Designing a Minibinder for a Putative Pterin-4-alpha-carbinolamine Dehydratase

How does a binder grip a surface that water already serves well? This site on a putative pterin-4-alpha-carbinolamine dehydratase mixes acidic and basic side chains with a few aromatic and aliphatic ones, spread over strands and loops. Covering a polar group costs it some of its water, so a binder must offer something in return.

The target sequence: MSKLTEQSCESCRADAPQVTDSEKQDLIRQLPDWDIVELDDEPQLRRQFKFRNFAEAQVFTNKVADMAEEEGHHPAILLEYGKVTVRWWTHKIGGLHKNDFIMAARTDQAYQQQE

The starting binder, a helical chain of 83 residues: SLKEEIAALKKEHDEIIRAYWEADDFNLKYERLYRNLKEAGLLSEEEKKRFRRELRYQEKQLRKMQRTGQRMHERIQELKRQQ

Predicted starting complex, target first:
Amino acid sequence: MSKLTEQSCESCRADAPQVTDSEKQDLIRQLPDWDIVELDDEPQLRRQFKFRNFAEAQVFTNKVADMAEEEGHHPAILLEYGKVTVRWWTHKIGGLHKNDFIMAARTDQAYQQQE
Amino acid sequence: SLKEEIAALKKEHDEIIRAYWEADDFNLKYERLYRNLKEAGLLSEEEKKRFRRELRYQEKQLRKMQRTGQRMHERIQELKRQQ
């Protein structure tokens, strides 16, 4: 399978099915630092990122926000002193779409480039 | 001197931040363990209460470490303005 970082997000219709359990297993192998958690009865991808201070966390937050705006797919981002938590899911289907995994992989790439 | 005080605070700040990272990583792994055991049906109600109590305690300590790191950073910036 091609790398998630090499793939582009697709349009997602409101009636699109969520990824299957088999698809989740394949996709999560590329995202070993992410958890799939159920929040508000919806499955979501979640990862925490560590920083020396708030300014560096803010830089990362803005990179993720810019990337989300460019792709037209938006996460939840929690900015704290020394930590940023990012959650990806697809609001209109109430769960996980392949786009969420693609964006999670790009989020990881942004973090690695900032390290 | 002011430079020496700033350097010492930077060192202390780095130490608390590294400690915070390690503690936060442990807390995340502990939360994952709790979630996995709970979902597998392997915890009594008393054991769930013990896990939740420990997680709450750890989260409180993490917030204290964050606040400490933030205060040190603010003090460093204040001293730099005196230069």
């Amino acid at each position: 399978m091609s790398k998630l970082t090499e793939q582009s997000c697709e349009s997602c219709r409101a009636d699109a099915p969520q990824v299957t359990d088999s698809e989740k297993q394949d996709l999560i192998r590329q995202l070993p630092d992410w958890d799939i958690v159920e929040l508000d009865d919806e499955p979501q991808l979640r990862r925490q990122f560590k920083f020396r201070n708030f300014a560096e966390a803010q830089v990362f937050t803005n990179k993720v926000a810019d990337m989300a705006e460019e792709e037209g797919h938006h996460p939840a981002i929690l900015l704290e002193y020394g930590k940023v938590t990012v959650r990806w899911w697809t609001h209109k289907i109430g769960g996980l779409h392949k786009n969420d995994f693609i964006m999670a992989a790009r989020t990881d790439q942004a973090y690695q480039q900032q390290e | 001197s002011l430079k020496e005080e700033i350097a010492a605070l930077k060192k202390e700040h780095d130490e608390i931040i590294r400690a915070y990272w390690e503690a936060d990583d442990f807390n995340l792994k502990y939360e994952r363990l709790y979630r996995n055991l709970k979902e597998a049906g392997l915890l009594s109600e008393e054991e769930k209460k013990r896990f939740r109590r420990e997680l709450r305690y750890q989260e409180k300590q993490l917030r204290k470490m964050q606040r400490t790191g933030q205060r040190m950073h603010e003090r460093i910036q204040e001293l730099k303005r005196q230069q």

Every structure here is a computed model of the complex, and every outcome is a prediction drawn from such models, not a measurement.

At the start, the binder's first helix pairs Asp14 with target Arg52, Asp24 with target Lys50 and Lys83, Glu31 with target Arg46, and Arg32 and Arg35 with target Asp35. Its Trp21 lies across target Lys50, Phe51 and Arg52. Binder His13 and Ile17 meet target Tyr81, as do Gln66, Gly69 and Gln70 of the second helix. Each round mutates the best design so far, the parent, and only an improvement replaces it.

What happens when E31W and G69D are made together?

Result: a large predicted loss. Binder Glu31 pairs with target Arg46 in the parent, and the Gly69 backbone hydrogen-bonds to target Tyr81. The variant cannot be placed reliably, so its contacts are unknown and neither mutation can be singled out.

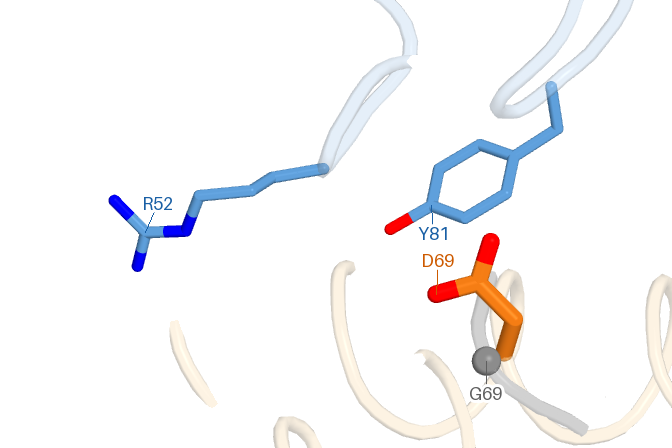
G69D is overlaid on the parent's pose, with the old residue gray, the new one orange, and target Arg52 and Tyr81 blue. Each close-up shows one of several predicted models, with close polar atoms joined by dashes; the text goes by what most predictions agree on, which may be fewer bonds.

How does the binder fare with L28I and H73D?

Result: it is more likely to bind, by the model, and becomes the parent. Leu28 only grazes target Asp35, whereas Ile28 rests against target Gln48. On the second helix, His73 skims target Asn53 and Tyr81, whereas Asp73 hydrogen-bonds to that tyrosine. Either new contact could account for the gain.

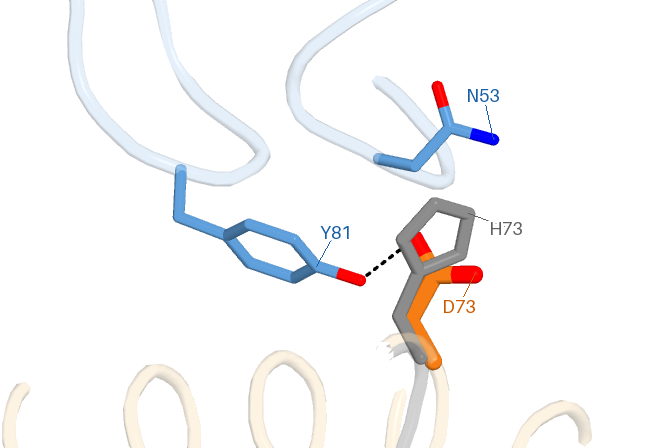
H73D is shown with target Asn53 and Tyr81.

What does Q66I do on the second helix?

Result: it is expected to reduce affinity sharply. Gln66 hydrogen-bonds to the backbone of target Tyr81, while isoleucine can only lean on that residue. Binder Gly69 also loses its bond to Tyr81, and Ile17 leaves target Arg52. Nonpolar contact seems a poor substitute for the amide.

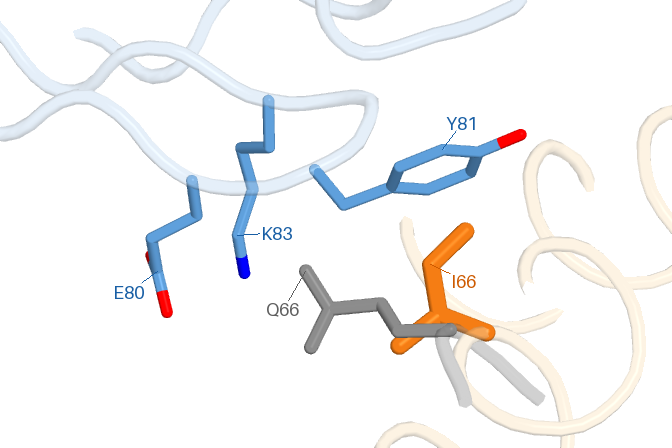
Q66I appears beside target Glu80, Tyr81 and Lys83.

Suppose the first helix takes E31K and R32A. What follows?

Result: binding becomes far less likely, by the model. The mutations remove the binder's salt-bridge partners for target Arg46 and Asp35, and no dependable arrangement of the complex emerges. Disrupted charge pairing is a plausible cause.

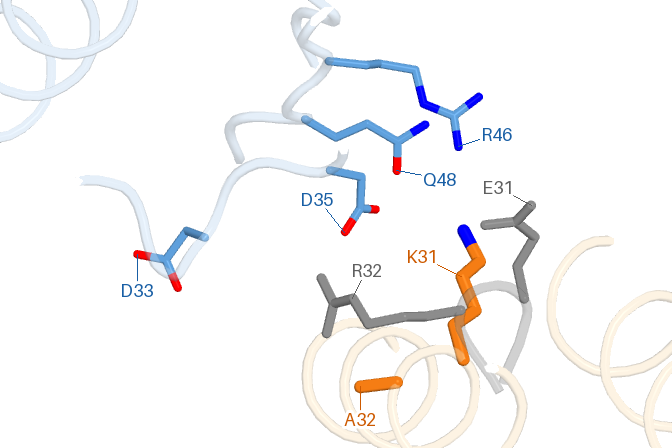
E31K and R32A are drawn with target Asp33, Asp35, Arg46 and Gln48.

What about E31Y together with D73N?

Result: a predicted loss. Tyr31 touches target Val37 in place of the bridge to Arg46, and Asn73 merely brushes target Tyr81, where aspartate makes a hydrogen bond. Both mutations remove a carboxylate, and their effects cannot be separated.

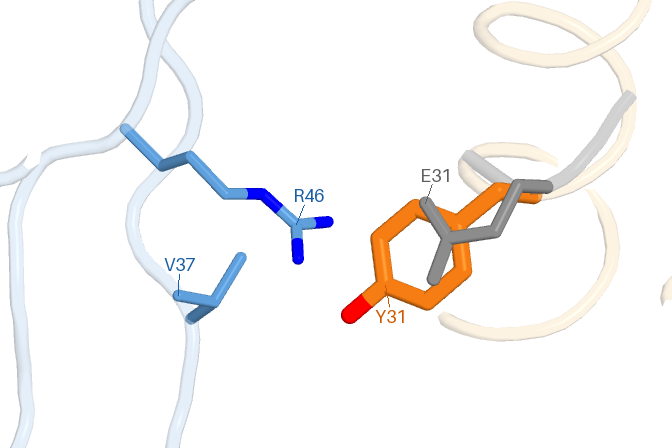
E31Y is shown near target Val37 and Arg46.

How does G69I change matters?

Result: the variant is expected to be a weaker binder. Ile69 presses on target Tyr81, replacing glycine's backbone hydrogen bond. Binder His13 loses its own bond to Tyr81, and Trp21 lets go of target Phe51, suggesting that bulk on the second helix unsettles the first.

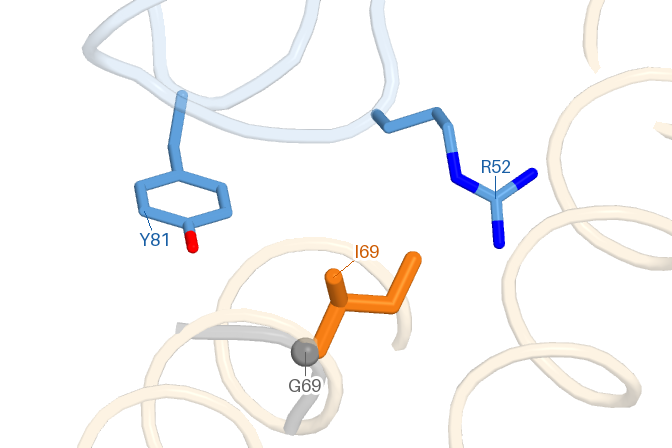
G69I appears with target Arg52 and Tyr81.

What comes of D73L?

Result: a steep predicted loss. Leu73 lies against target Tyr81 but cannot hydrogen-bond to it as Asp73 does. Since the two side chains branch similarly, the polar group is probably what counts.

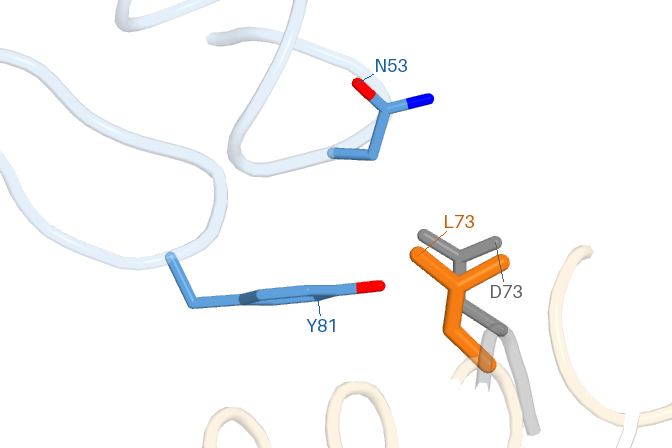
D73L is drawn beside target Asn53 and Tyr81.

Which way does R35H move the prediction?

Result: the design is less likely to bind, by the model. Binder Arg35 sits near the like charge of target Arg46, but it also bridges to Asp35 and lies along Val37. The shorter His35 holds no lasting contact, so arginine's interactions apparently outweigh the repulsion.

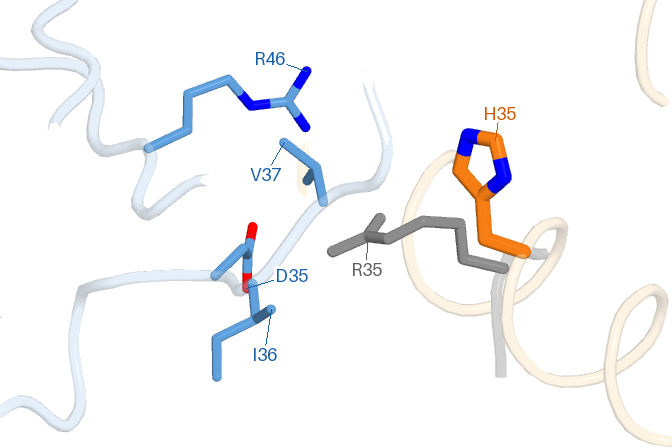
R35H is shown with target Asp35, Ile36, Val37 and Arg46.

What if G69N puts an amide on the second helix?

Result: it is expected to reduce affinity. Asn69 scarcely meets target Tyr81, and glycine's backbone bond is gone. Binder Arg63 gains a bridge to target Glu80 and Gln66 settles against Tyr81, but binder His13 and Trp21 lose their hydrogen bonds, as they do with isoleucine. Size looks like the shared problem.

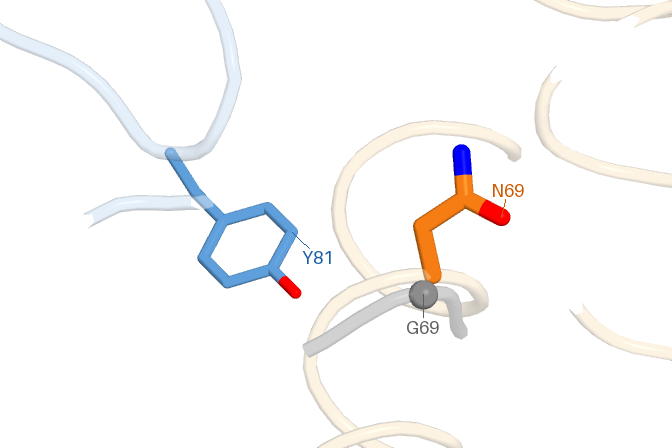
G69N appears next to target Tyr81.

How does I17M compare?

Result: a predicted gain, and the mutation is carried forward. In the parent Ile17 contacts target Arg52, whereas Met17 reaches target Tyr81. Binder His13 adds a hydrogen bond to the Arg52 backbone, Arg63 pairs with target Glu80, and Gln66 rests on Tyr81. A flexible, unbranched chain may fit better between these target loops.

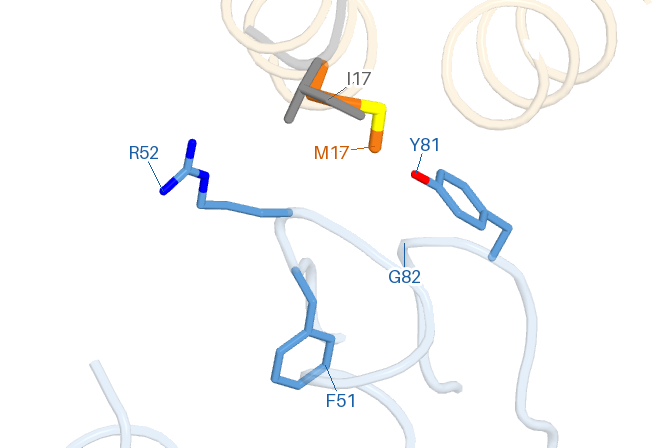
I17M is drawn among target Phe51, Arg52, Tyr81 and Gly82.

What do Q66S and Q70Y do together?

Result: the variant is expected to be a much weaker binder. Ser66 keeps the hydrogen bond to the backbone of target Tyr81, and Tyr70 touches that residue as glutamine does. Binder His13 and Arg63 lose their newly gained contacts, but this hardly explains so large a drop.

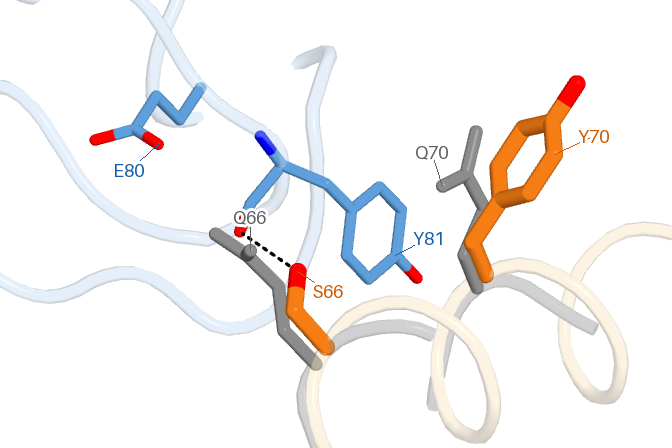
Q66S and Q70Y are shown with target Glu80 and Tyr81.

What is the effect of lengthening an acid, with D73E?

Result: predicted binding is about the same, so Asp73 stays. Both acids touch and hydrogen-bond to target Tyr81, suggesting that the carboxylate matters more than its reach. The bridge from binder Arg63 to target Glu80 disappears at little apparent cost.

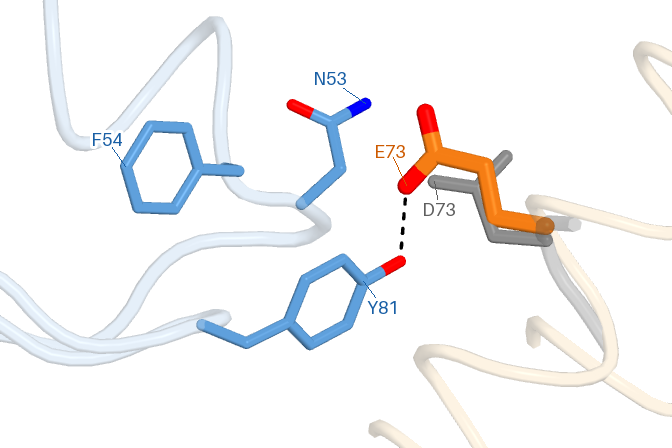
D73E appears with target Asn53, Phe54 and Tyr81.

Where do D14W and M17E lead?

Result: to a large predicted loss. Asp14's bridge to target Arg52 is removed, and a charge replaces the methionine lying on target Tyr81. Either could be costly, but the modelled placement is too uncertain to interpret.

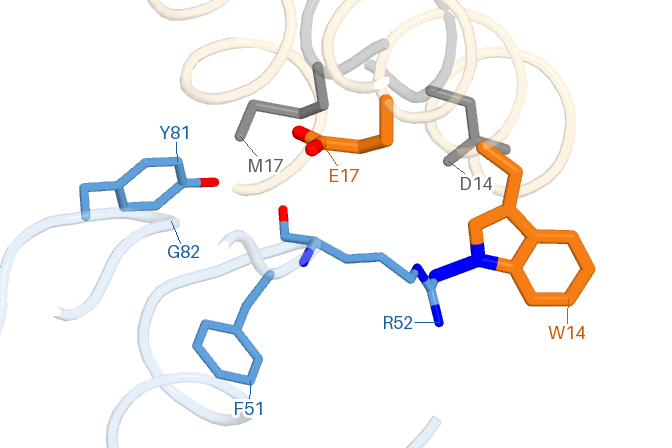
M17E and D14W are drawn with target Phe51, Arg52, Tyr81 and Gly82.

What does a single methyl group do, in G69A?

Result: essentially no predicted change, and glycine remains. In this parent Gly69 only grazes target Tyr81, while Ala69 nestles against it. Contacts elsewhere are traded: binder Gln66, for example, gains a hydrogen bond to target Glu80 as Arg63 loses its bridge there. A methyl seems small enough to fit.

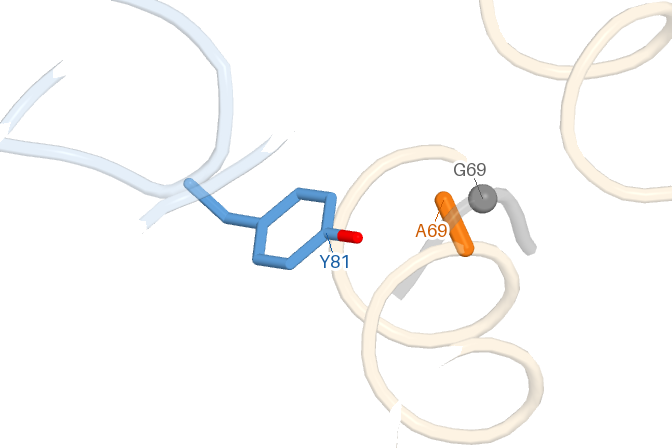
G69A is shown beside target Tyr81.

What happens when D24L swaps an acid for a hydrocarbon?

Result: it is expected to enhance affinity, giving a new parent. Asp24 forms salt bridges with target Lys50 and Lys83, and Leu24 lies against both instead. Binder His13's bond to the target Arg52 backbone and Arg63's bridge also go. Lysine has a long nonpolar stem, and covering it may be worth more than exposed charge pairs that compete with water.

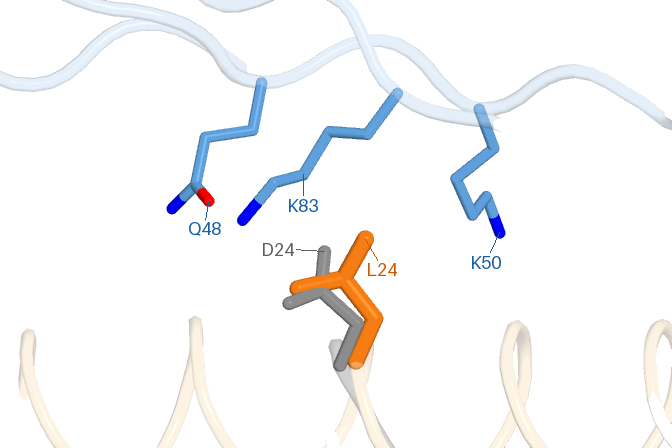
D24L appears with target Gln48, Lys50 and Lys83.

How do W21S and G69A play out together?

Result: the design is about as likely to bind, by the model, and neither mutation is kept. Ser21 gives up tryptophan's hold on target Phe51 and Arg52 but touches and hydrogen-bonds to Lys50. Ala69 contacts target Tyr81 and bonds to it through its own backbone, while binder Met17 slips off it. These changes may offset one another.

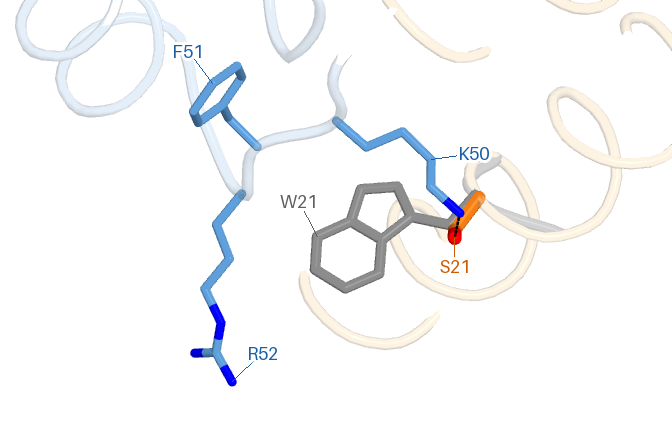
W21S is drawn with target Lys50, Phe51 and Arg52.

What does an aromatic ring bring, with M17Y?

Result: a large loss in predicted affinity. Tyr17 lies on target Phe51 and Arg52 instead of Tyr81, and binder Trp21 loses its contacts with those same two residues. Although Gly69 regains its backbone bond to target Tyr81, the ring appears to crowd the tryptophan while abandoning methionine's role.

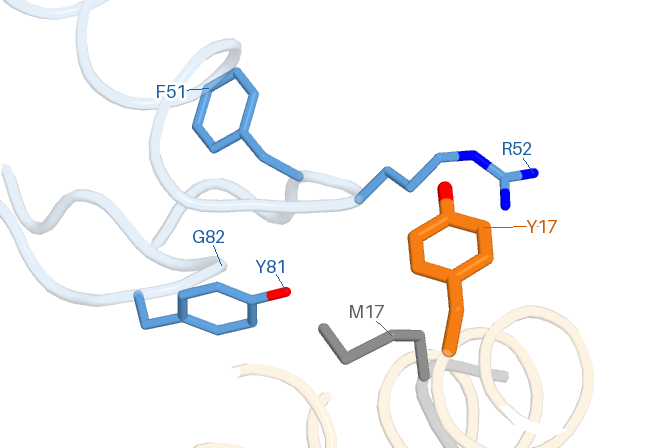
M17Y is shown among target Phe51, Arg52, Tyr81 and Gly82.

What about E31K on its own?

Result: the variant is expected to bind more weakly. The salt bridge to target Arg46 becomes a meeting of positive charges, while binder Ile28 leaves target Gln48 and Arg35 leaves target Val37. Repulsion probably loosens this end of the helix.

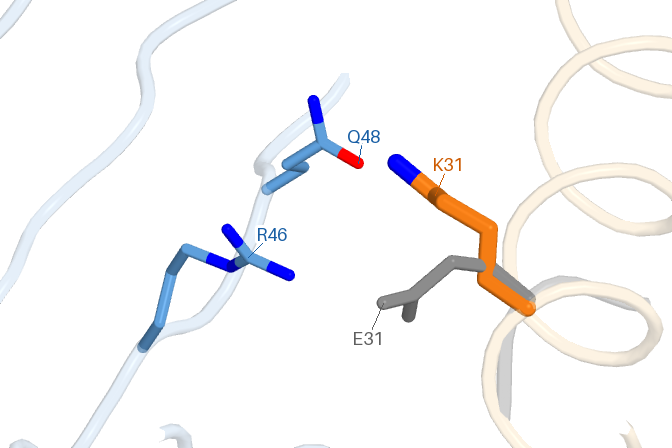
E31K appears near target Arg46 and Gln48.

How does the binder respond to I28Y?

Result: a predicted loss. Tyr28 settles on target Asp35 rather than Gln48. Binder Arg32 loses its bridge to Asp35, and Arg35 no longer lies snugly on target Asp35 and Val37, so the ring seems to intrude on the arginines.

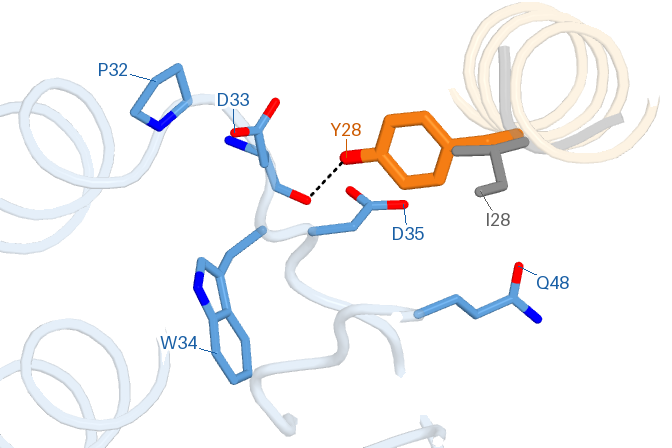
I28Y is drawn with target Pro32, Asp33, Trp34, Asp35 and Gln48.

The best design overall carries I17M, D24L, L28I and H73D, and by the model it is far more likely to bind than the starting design.

Its sequence: SLKEEIAALKKEHDEIMRAYWEALDFNIKYERLYRNLKEAGLLSEEEKKRFRRELRYQEKQLRKMQRTGQRMDERIQELKRQQ

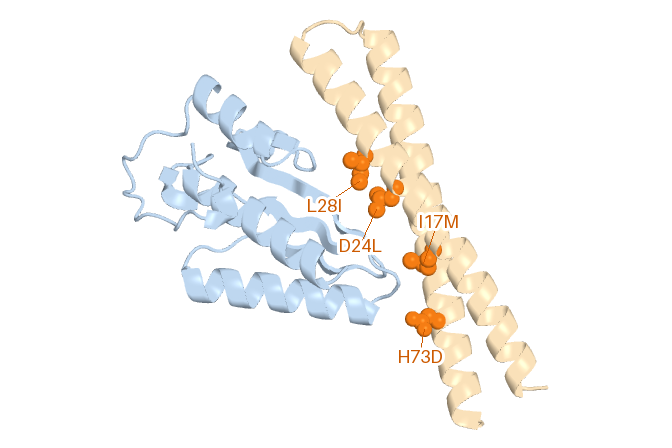
The whole final complex shows the target in pale blue, the binder in pale orange, and the side chains from I17M, D24L, L28I and H73D as orange spheres.

What, then, does this target want? Around target Tyr81, the predictions favor a flexible methionine at binder position 17, an acid at 73 and glutamine at 66, with His13 and Gln70 completing the contact. Position 69 does best as glycine or alanine. Over target Lys50 and Lys83, leucine at 24 is favored above aspartate, while neighboring binder Asp25 supplies a salt bridge to Lys50. Binder Asp14 and Trp21 engage target Arg52, although serine can replace the tryptophan when Ala69 accompanies it.

Along the target's strands, the predictions favor a compact Ile28 against target Gln48 and matched charges, with binder Glu31 facing target Arg46, and Arg32 and Arg35 facing target Asp35. They argue against a positive charge at binder position 31, histidine at 35, hydrocarbons in place of the hydrogen-bonding groups at 66 and 73, larger side chains at 69, and tyrosine at 17 or 28, where a new contact comes at its neighbors' expense.